Nanobody design against a dinitrogenase iron-molybdenum cofactor biosynthesis domain-containing protein from Planctomycetota

Target: MKVAIPHWQGRVSPVFDVAGNVMIVEINGGVEQSRQDVVFDVEEPQVRAARLAETGADVLVCGAISWPLEMAVSAAGIEVIPQTCGDVEGVLAAFIDGRLSQGAFLMPGCCGRRRRSRVRRRRGRP

Starting nanobody, numbered sequentially along the chain: DVQLQASGGGSVQAGGSLRLSCVASQNISRFFKMGWYRQVPGSQRERVALIRREVPVYAGSVEGRFTISRDNAKNSIYLQMNNLKPEDSAVYYCRAVLYGDYWGQGTQVTVSS

Predicted starting complex, target first:
């Protein structure tokens, strides 16, 4: 499987929409097999998502991501794990170990102030 | 440990139908996605269809003919293959994605013209 991690200077990029470099890591049997950097020089969401899909990425681990881009990436069959920050190697190790979804990597300060989530506060919706 | 058991392959005439099944040993709602891949000898595996949550994605060559679905209660995904063509002949594999890959054993599909 392949995981994509936008990065800059050894850290997960704060905003995927404008990230220039994406590390693509191939994982088999819980072990990293290879990695490569892919340069992203386009900002249009549909084009950026198509470029990501061409890498064969199965999962995108990123910081902030705009709604249009998240929708485009998800429509290409890529799972998005947003609002992640920290050292790229630490984030990658946590992903491989299945620890990334734990609260240690939900970094509000890294990804800026998260907007008030409506998904938990529901009224008149199922 | 995740085990995937694929079944439902066989031989059919062109224009015929088959339904593949993949049963997981764990709750399939935990996976980021599941899907079907196929391989002919001498080629790389190619993606046929995947389902993420309840949203399917298809390869262009099978869109409109194949339908992927999931049944969480049975820990299963399915591939309904209609209007089969000789070029659909391959070994079909189911895949589940989490923090790594899980693959089922292949099931052979053979379409005669």
């Amino acid at each position: 499987m392949k995981v994509a991690i936008p990065h800059w200077q050894g850290r997960v990029s704060p905003v995927f929409d404008v990230a220039g470099n994406v590390m693509i890591v191939e994982i088999n049997g819980g072990v990293e097999q290879s990695r490569q950097d892919v340069v992203f020089d386009v900002e249009e969401p549909q084009v950026r998502a198509a470029r990501l899909a061409e890498t064969g990425a199965d999962v995108l681990v990123c910081g902030a991501i705009s709604w249009p881009l998240e929708m485009a990436v998800s429509a290409a069959g890529i799972e998005v794990i947003p609002q992640t920050c920290g050292d790229v190697e630490g984030v990658l190790a946590a992903f491989i170990d299945g620890r990334l979804s734990q609260g240690a990597f939900l970094m509000p300060g890294c990804c800026g102030r998260r907007r008030r989530s409506r998904v938990r506060r529901r009224r008149g919706r199922p | 440990d995740v085990q995937l058991q694929a079944s439902g392959g066989g031989s059919v005439q062109a224009g015929g139908s088959l339904r593949l099944s993949c049963v997981a040993s764990q709750n399939i709602s935990r996976f980021f996605k599941m899907g079907w891949y196929r391989q002919v000898p001498g080629s790389q595996r190619e993606r046929v269809a995947l389902i993420r949550r309840e949203v399917p994605v298809y390869a262009g060559s099978v869109e409109g003919r194949f339908t992927i679905s999931r049944d969480n209660a049975k820990n299963s995904i399915y591939l309904q293959m209609n209007n089969l063509k000789p070029e659909d002949s391959a070994v079909y594999y189911c895949r589940a994605v989490l923090y790594g890959d899980y693959w089922g054993q292949g099931t052979q599909v053979t379409v005669s013209s």

All structures and binding effects here are computed estimates that experiments would have to confirm.

1. The first candidate mutates the binder with R52N and E54R in CDR2 and G100D in CDR3. R52 forms a salt bridge with target E79, E54 has no stable contact, and G100 grazes target M1. With these mutations in place, the binder is predicted to far outbind the starting design, and it becomes the parent sequence. N52 gives up the bridge, R54 rests on target M71, and D100 hydrogen-bonds to the target backbone at G29 and G30. That carboxylate may anchor CDR3, though no mutation is tested alone.

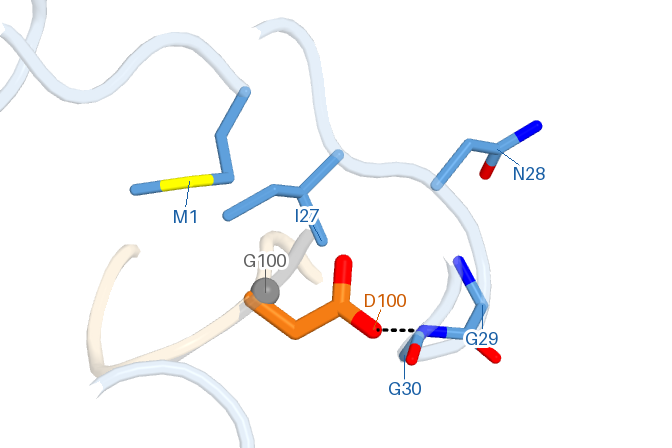
G100D near target M1 and I27 to G30, with the old side chain gray, the new one orange and the target blue. Each close-up shows one of several predicted models, with close polar atoms joined by dashes; the text follows the consensus of the predictions, so the two can differ.

2. Next come P56A in CDR2 and D101Q in CDR3. P56 makes no lasting contact, while D101 lies against target M1 and hydrogen-bonds to its backbone. Against the parent sequence, this variant wins on predicted affinity and is carried forward. A56 and Q101 behave like their predecessors, binder V97 gains contact with target D58, and R54 leaves target M71. Removing a negative charge near D58 may help.

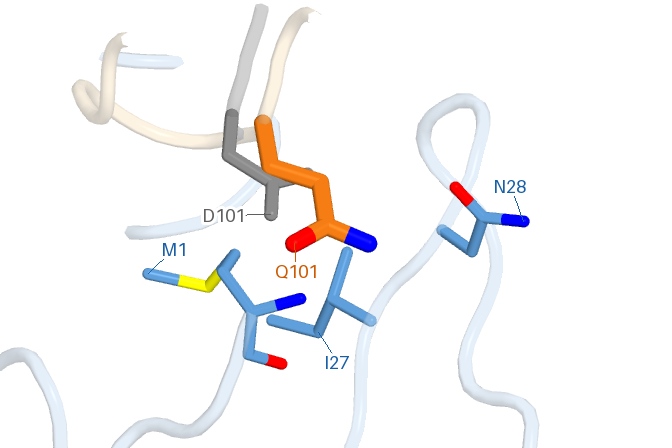
D101Q beside target M1, I27 and N28.

3. N52L and Q101R replace an asparagine that skims target G77 and a glutamine bonded to the target's M1 backbone. Computed affinity increases over the parent sequence, and both mutations are kept. L52 covers target S74 and G77, while R101 bonds to the target's G56 backbone and forms a salt bridge with D58, which binder R95 relinquishes. Binder R47 and R53 gain hydrogen bonds to target A76 and E79, respectively. Better nonpolar cover and charge pairing probably contribute.

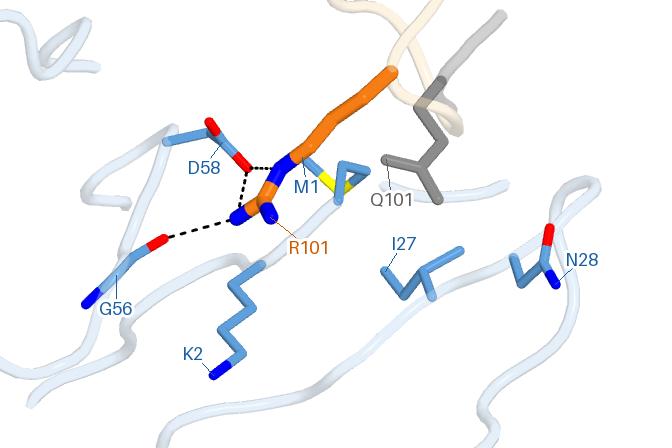
Q101R with target M1, G56 and D58.

4. L52R and D100G restore two starting residues. L52 sits on target S74 and G77, and D100 touches target N28 and bonds to the G29 backbone. The binder is predicted to fall far short of the parent sequence, which stays. No reliable complex emerges, perhaps because a nonpolar contact and a polar anchor disappear together.

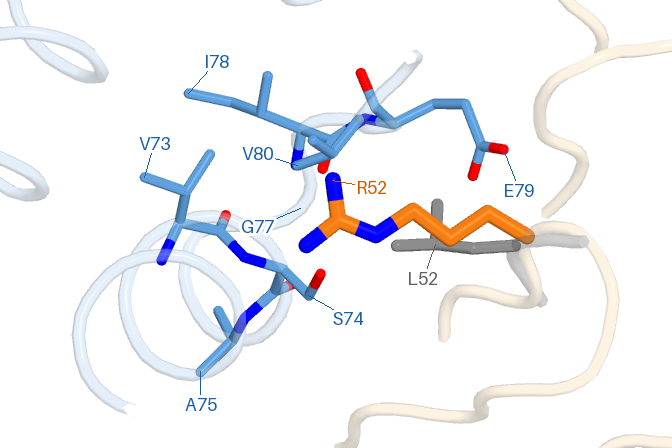
L52R, laid onto the parent's pose, near target S74, G77 and E79.

5. Y99P, D100E and R101Y rewrite part of CDR3. Y99 contacts target F95 and I96 and bonds to the F95 backbone, D100 holds the target's G29 loop, and R101 pairs with target D58. Against the parent sequence, the variant loses heavily on predicted affinity. E100 still holds the loop, but P99 makes only glancing contacts and Y101 offers D58 a neutral hydrogen bond. Losing the ring at 99 and the charge at 101 probably outweighs new contacts elsewhere.

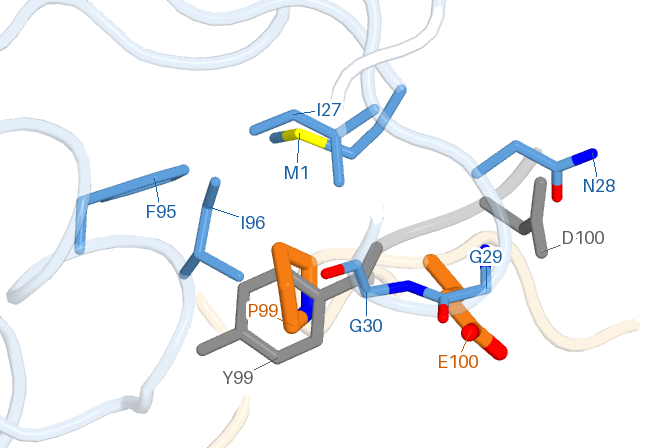
Y99P and D100E with target G29, G30, F95 and I96.

6. L52N and V55H alter CDR2, where L52 covers target S74 and G77 and V55 brushes S74. Modelled affinity drops sharply from that of the parent sequence. Both new side chains hydrogen-bond to S74, but such bonds may not repay the cost of displacing water and losing leucine's fit.

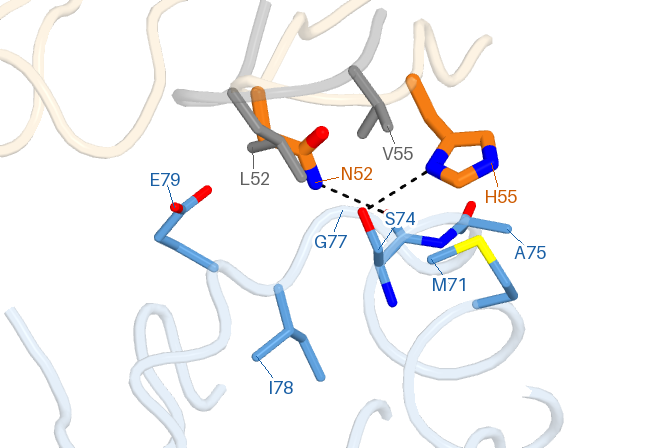
L52N and V55H around target S74 and G77.

7. R53Y and V57E also fall in CDR2. R53 lies along target E79 and bonds to it through the backbone, while V57 touches target A75. The binder is expected to underperform the parent sequence badly, and its placement is uncertain. A carboxylate may suit the small, nonpolar A75 poorly, and tyrosine removes a positive charge near E79.

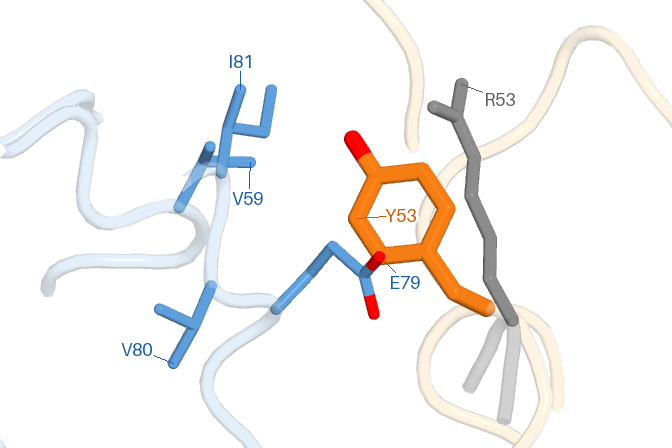
R53Y, laid onto the parent's pose, near target V59, E79 and I81.

8. V57T and Y99A change the residues facing target A75 and target F95 and I96, respectively. Against the parent sequence, this candidate loses by a wide margin on computed affinity. T57 keeps its contact, whereas A99 only grazes target M1 and I27 to G30. The missing tyrosine, with its broad ring and hydrogen-bonding hydroxyl, is the likelier cause.

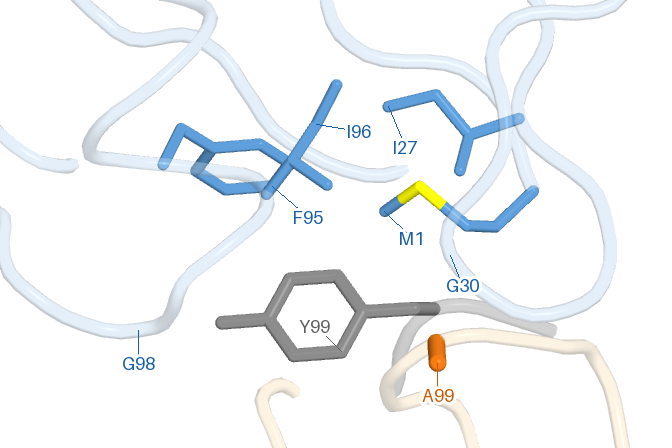
Y99A with target I27, F95 and I96.

9. L52H and R53K replace neighbors that contact target S74 and G77 and target E79, respectively. Predicted affinity falls steeply relative to the parent sequence, and no trustworthy pose remains. Lysine preserves the charge, so the problem may be histidine's polar ring or the loss of arginine's shape.

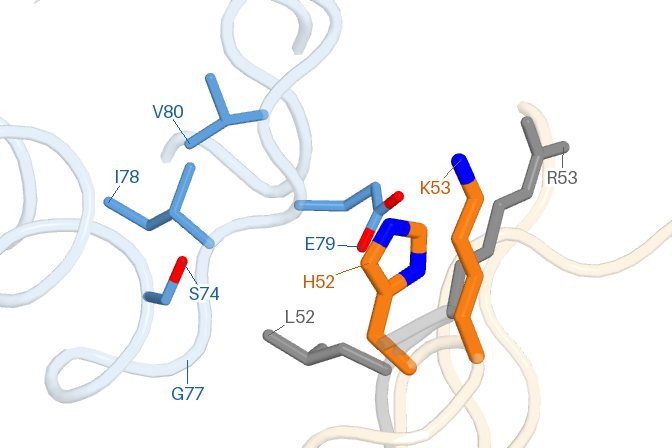
L52H and R53K, laid onto the parent's pose, near target S74, G77 and E79.

10. L50I and L52V modify two leucines that meet target G77, with L52 also reaching S74. The binder is predicted to be much weaker than the parent sequence. I50 keeps G77, while V52 leaves S74 and touches target G77, I78 and E79. Both replacements are nonpolar but branch close to the backbone, suggesting that shape matters here.

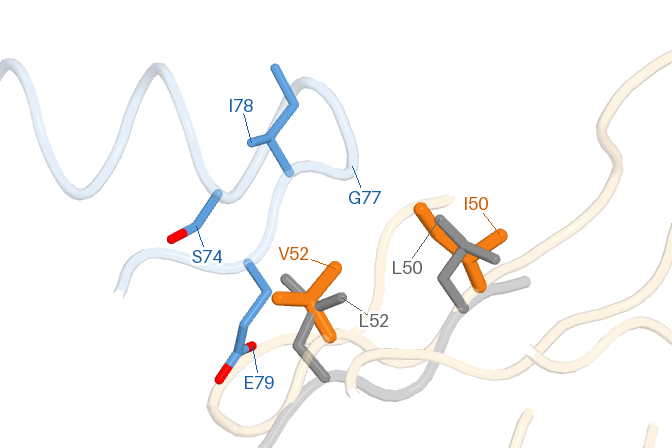
L50I and L52V with target S74 and G77 to E79.

11. F32A in CDR1 accompanies V57D. F32 nestles among target M1, V59, E79, I81 and F95, and V57 meets target A75. Against the parent sequence, the variant loses badly on modelled affinity, without a dependable pose. Alanine probably leaves the largely hydrophobic patch unfilled, while aspartate puts charge against A75.

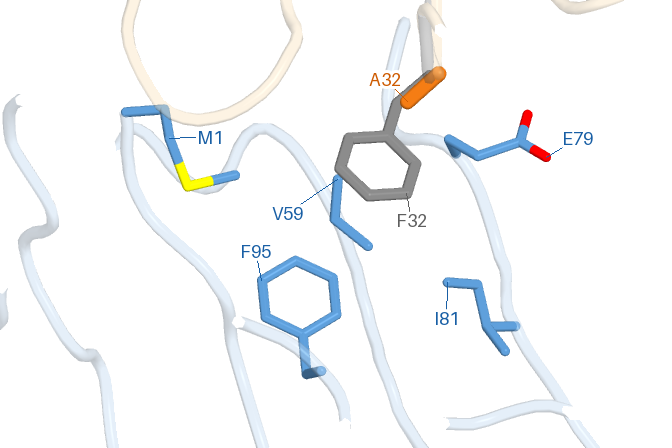
F32A, laid onto the parent's pose, among target M1, V59, I81 and F95.

12. F32D, Y99F and R101G affect the ring on the target's hydrophobic patch, the hydrogen bond to target F95 and the salt bridge to target D58. Expected affinity decreases greatly from the parent sequence, and the binding mode is unresolved. Aspartate seems ill suited to a nonpolar site bordered by target E79, but the separate costs are unknown.

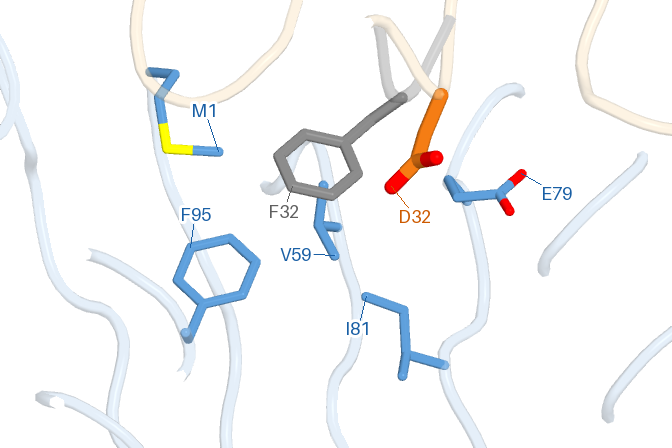
F32D, laid onto the parent's pose, among target V59, E79, I81 and F95.

13. This candidate combines K33G in CDR1 with L52R and R54E. K33 pairs with target D58 and bonds to the G77 backbone, L52 covers target S74 and G77, and R54 pairs with target E70 in the parent sequence. The binder is predicted to trail that parent by far and finds no convincing pose. Glycine cannot reach D58, and E54 may repel E70.

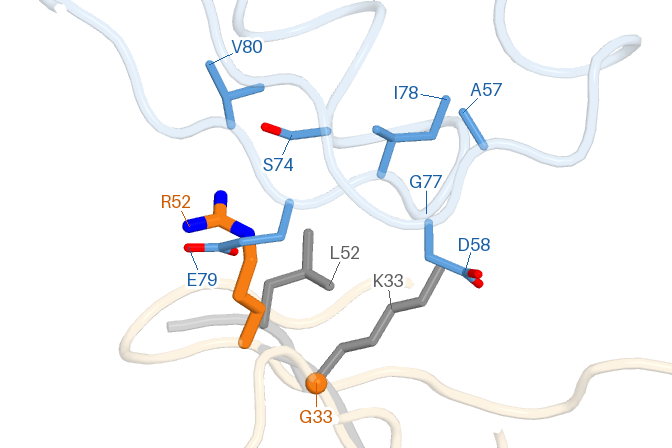
K33G and L52R, laid onto the parent's pose, near target D58, S74 and G77.

14. K33F, R54E and R101E replace basic residues that pair with target D58 (K33 and R101) and E70 (R54). Against the parent sequence, the variant loses heavily on predicted affinity, and its position is uncertain. Turning attraction to these acids into repulsion is a plausible cause.

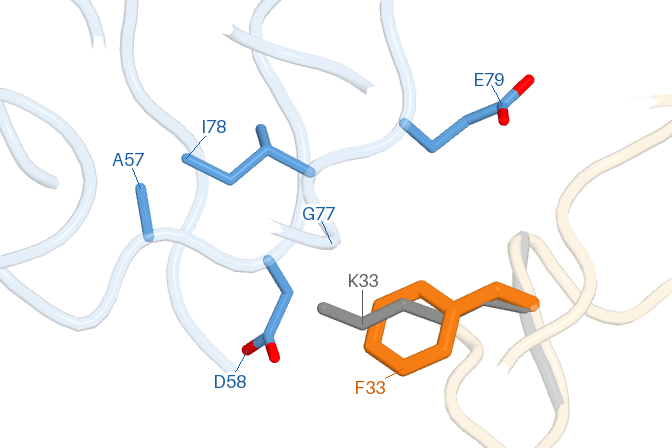
K33F, laid onto the parent's pose, near target D58 and G77.

15. F32Y, L52D and R95K change the ring on the target's hydrophobic patch, the leucine over target S74 and G77, and a CDR3 arginine that just reaches target D58. Computed affinity falls far below that of the parent sequence, with no reliable complex. L52D is the most drastic change, adding an acid near target E79, though tyrosine's hydroxyl may also fit poorly.

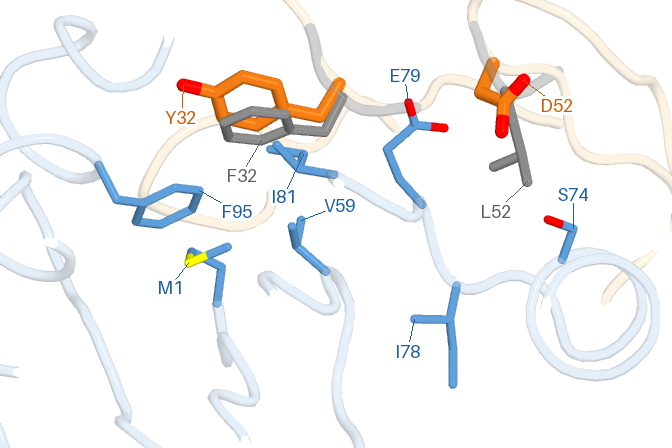
F32Y and L52D, laid onto the parent's pose, near target V59, S74, E79 and I81.

16. L52Q and R54Y replace the residues contacting target S74 and G77 and target E70, respectively. The binder is predicted to underperform the parent sequence greatly and cannot be placed with confidence. Glutamine makes a nonpolar contact polar and tyrosine cannot form the salt bridge, so either could be responsible.

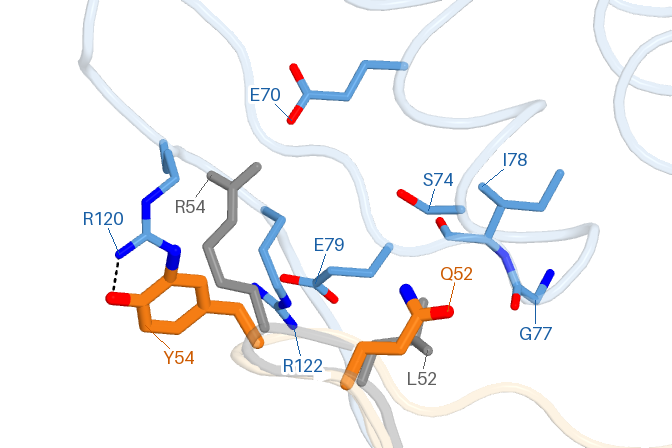
L52Q and R54Y with target E70, S74 and G77.

17. R53L and V57I alter the residues against target E79 and A75, respectively. Against the parent sequence, this variant loses by a large margin on predicted affinity. L53 keeps the backbone hydrogen bond but no longer lies along E79, and I57 reaches target S74 as well as A75. Losing arginine beside an acid may matter, though the contacts do not fully explain so large a drop.

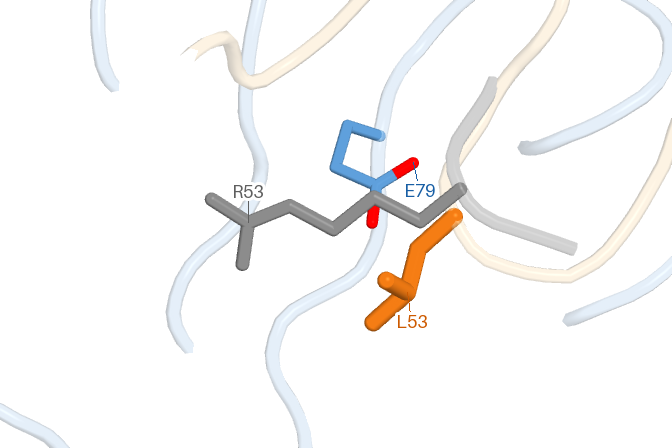
R53L beside target E79.

The best design overall is candidate 3, which carries R52L, E54R, P56A, G100D and D101R and is predicted to bind far better than the start, with a confidently modelled interface.

Final sequence: DVQLQASGGGSVQAGGSLRLSCVASQNISRFFKMGWYRQVPGSQRERVALILRRVAVYAGSVEGRFTISRDNAKNSIYLQMNNLKPEDSAVYYCRAVLYDRYWGQGTQVTVSS

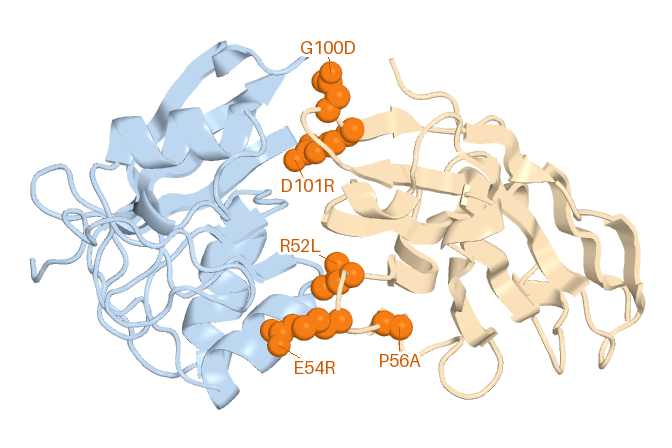
The final complex, with the target pale blue, the binder pale orange and side chains that differ from the start as orange spheres.

The predictions favor a binder that covers the target's nonpolar surfaces and meets its acids with basic side chains. Binder F32 fills the patch around target V59, I81 and F95, and Y99 adds a ring and a hydrogen bond at target F95. Leucines at 50 and 52 and valine at 57 cover the target from S74 to G77. Binder K33 and R101 pair with target D58, R54 pairs with target E70, and R53 lies along target E79. An acid fits at binder position 100, facing the target's G29 backbone.

The predictions disfavor small residues at 32 and 99, polar or shorter replacements for L52, acids at 32 or 57, and removal of the basic residues. Because every candidate combines mutations, these preferences for individual positions remain inferences.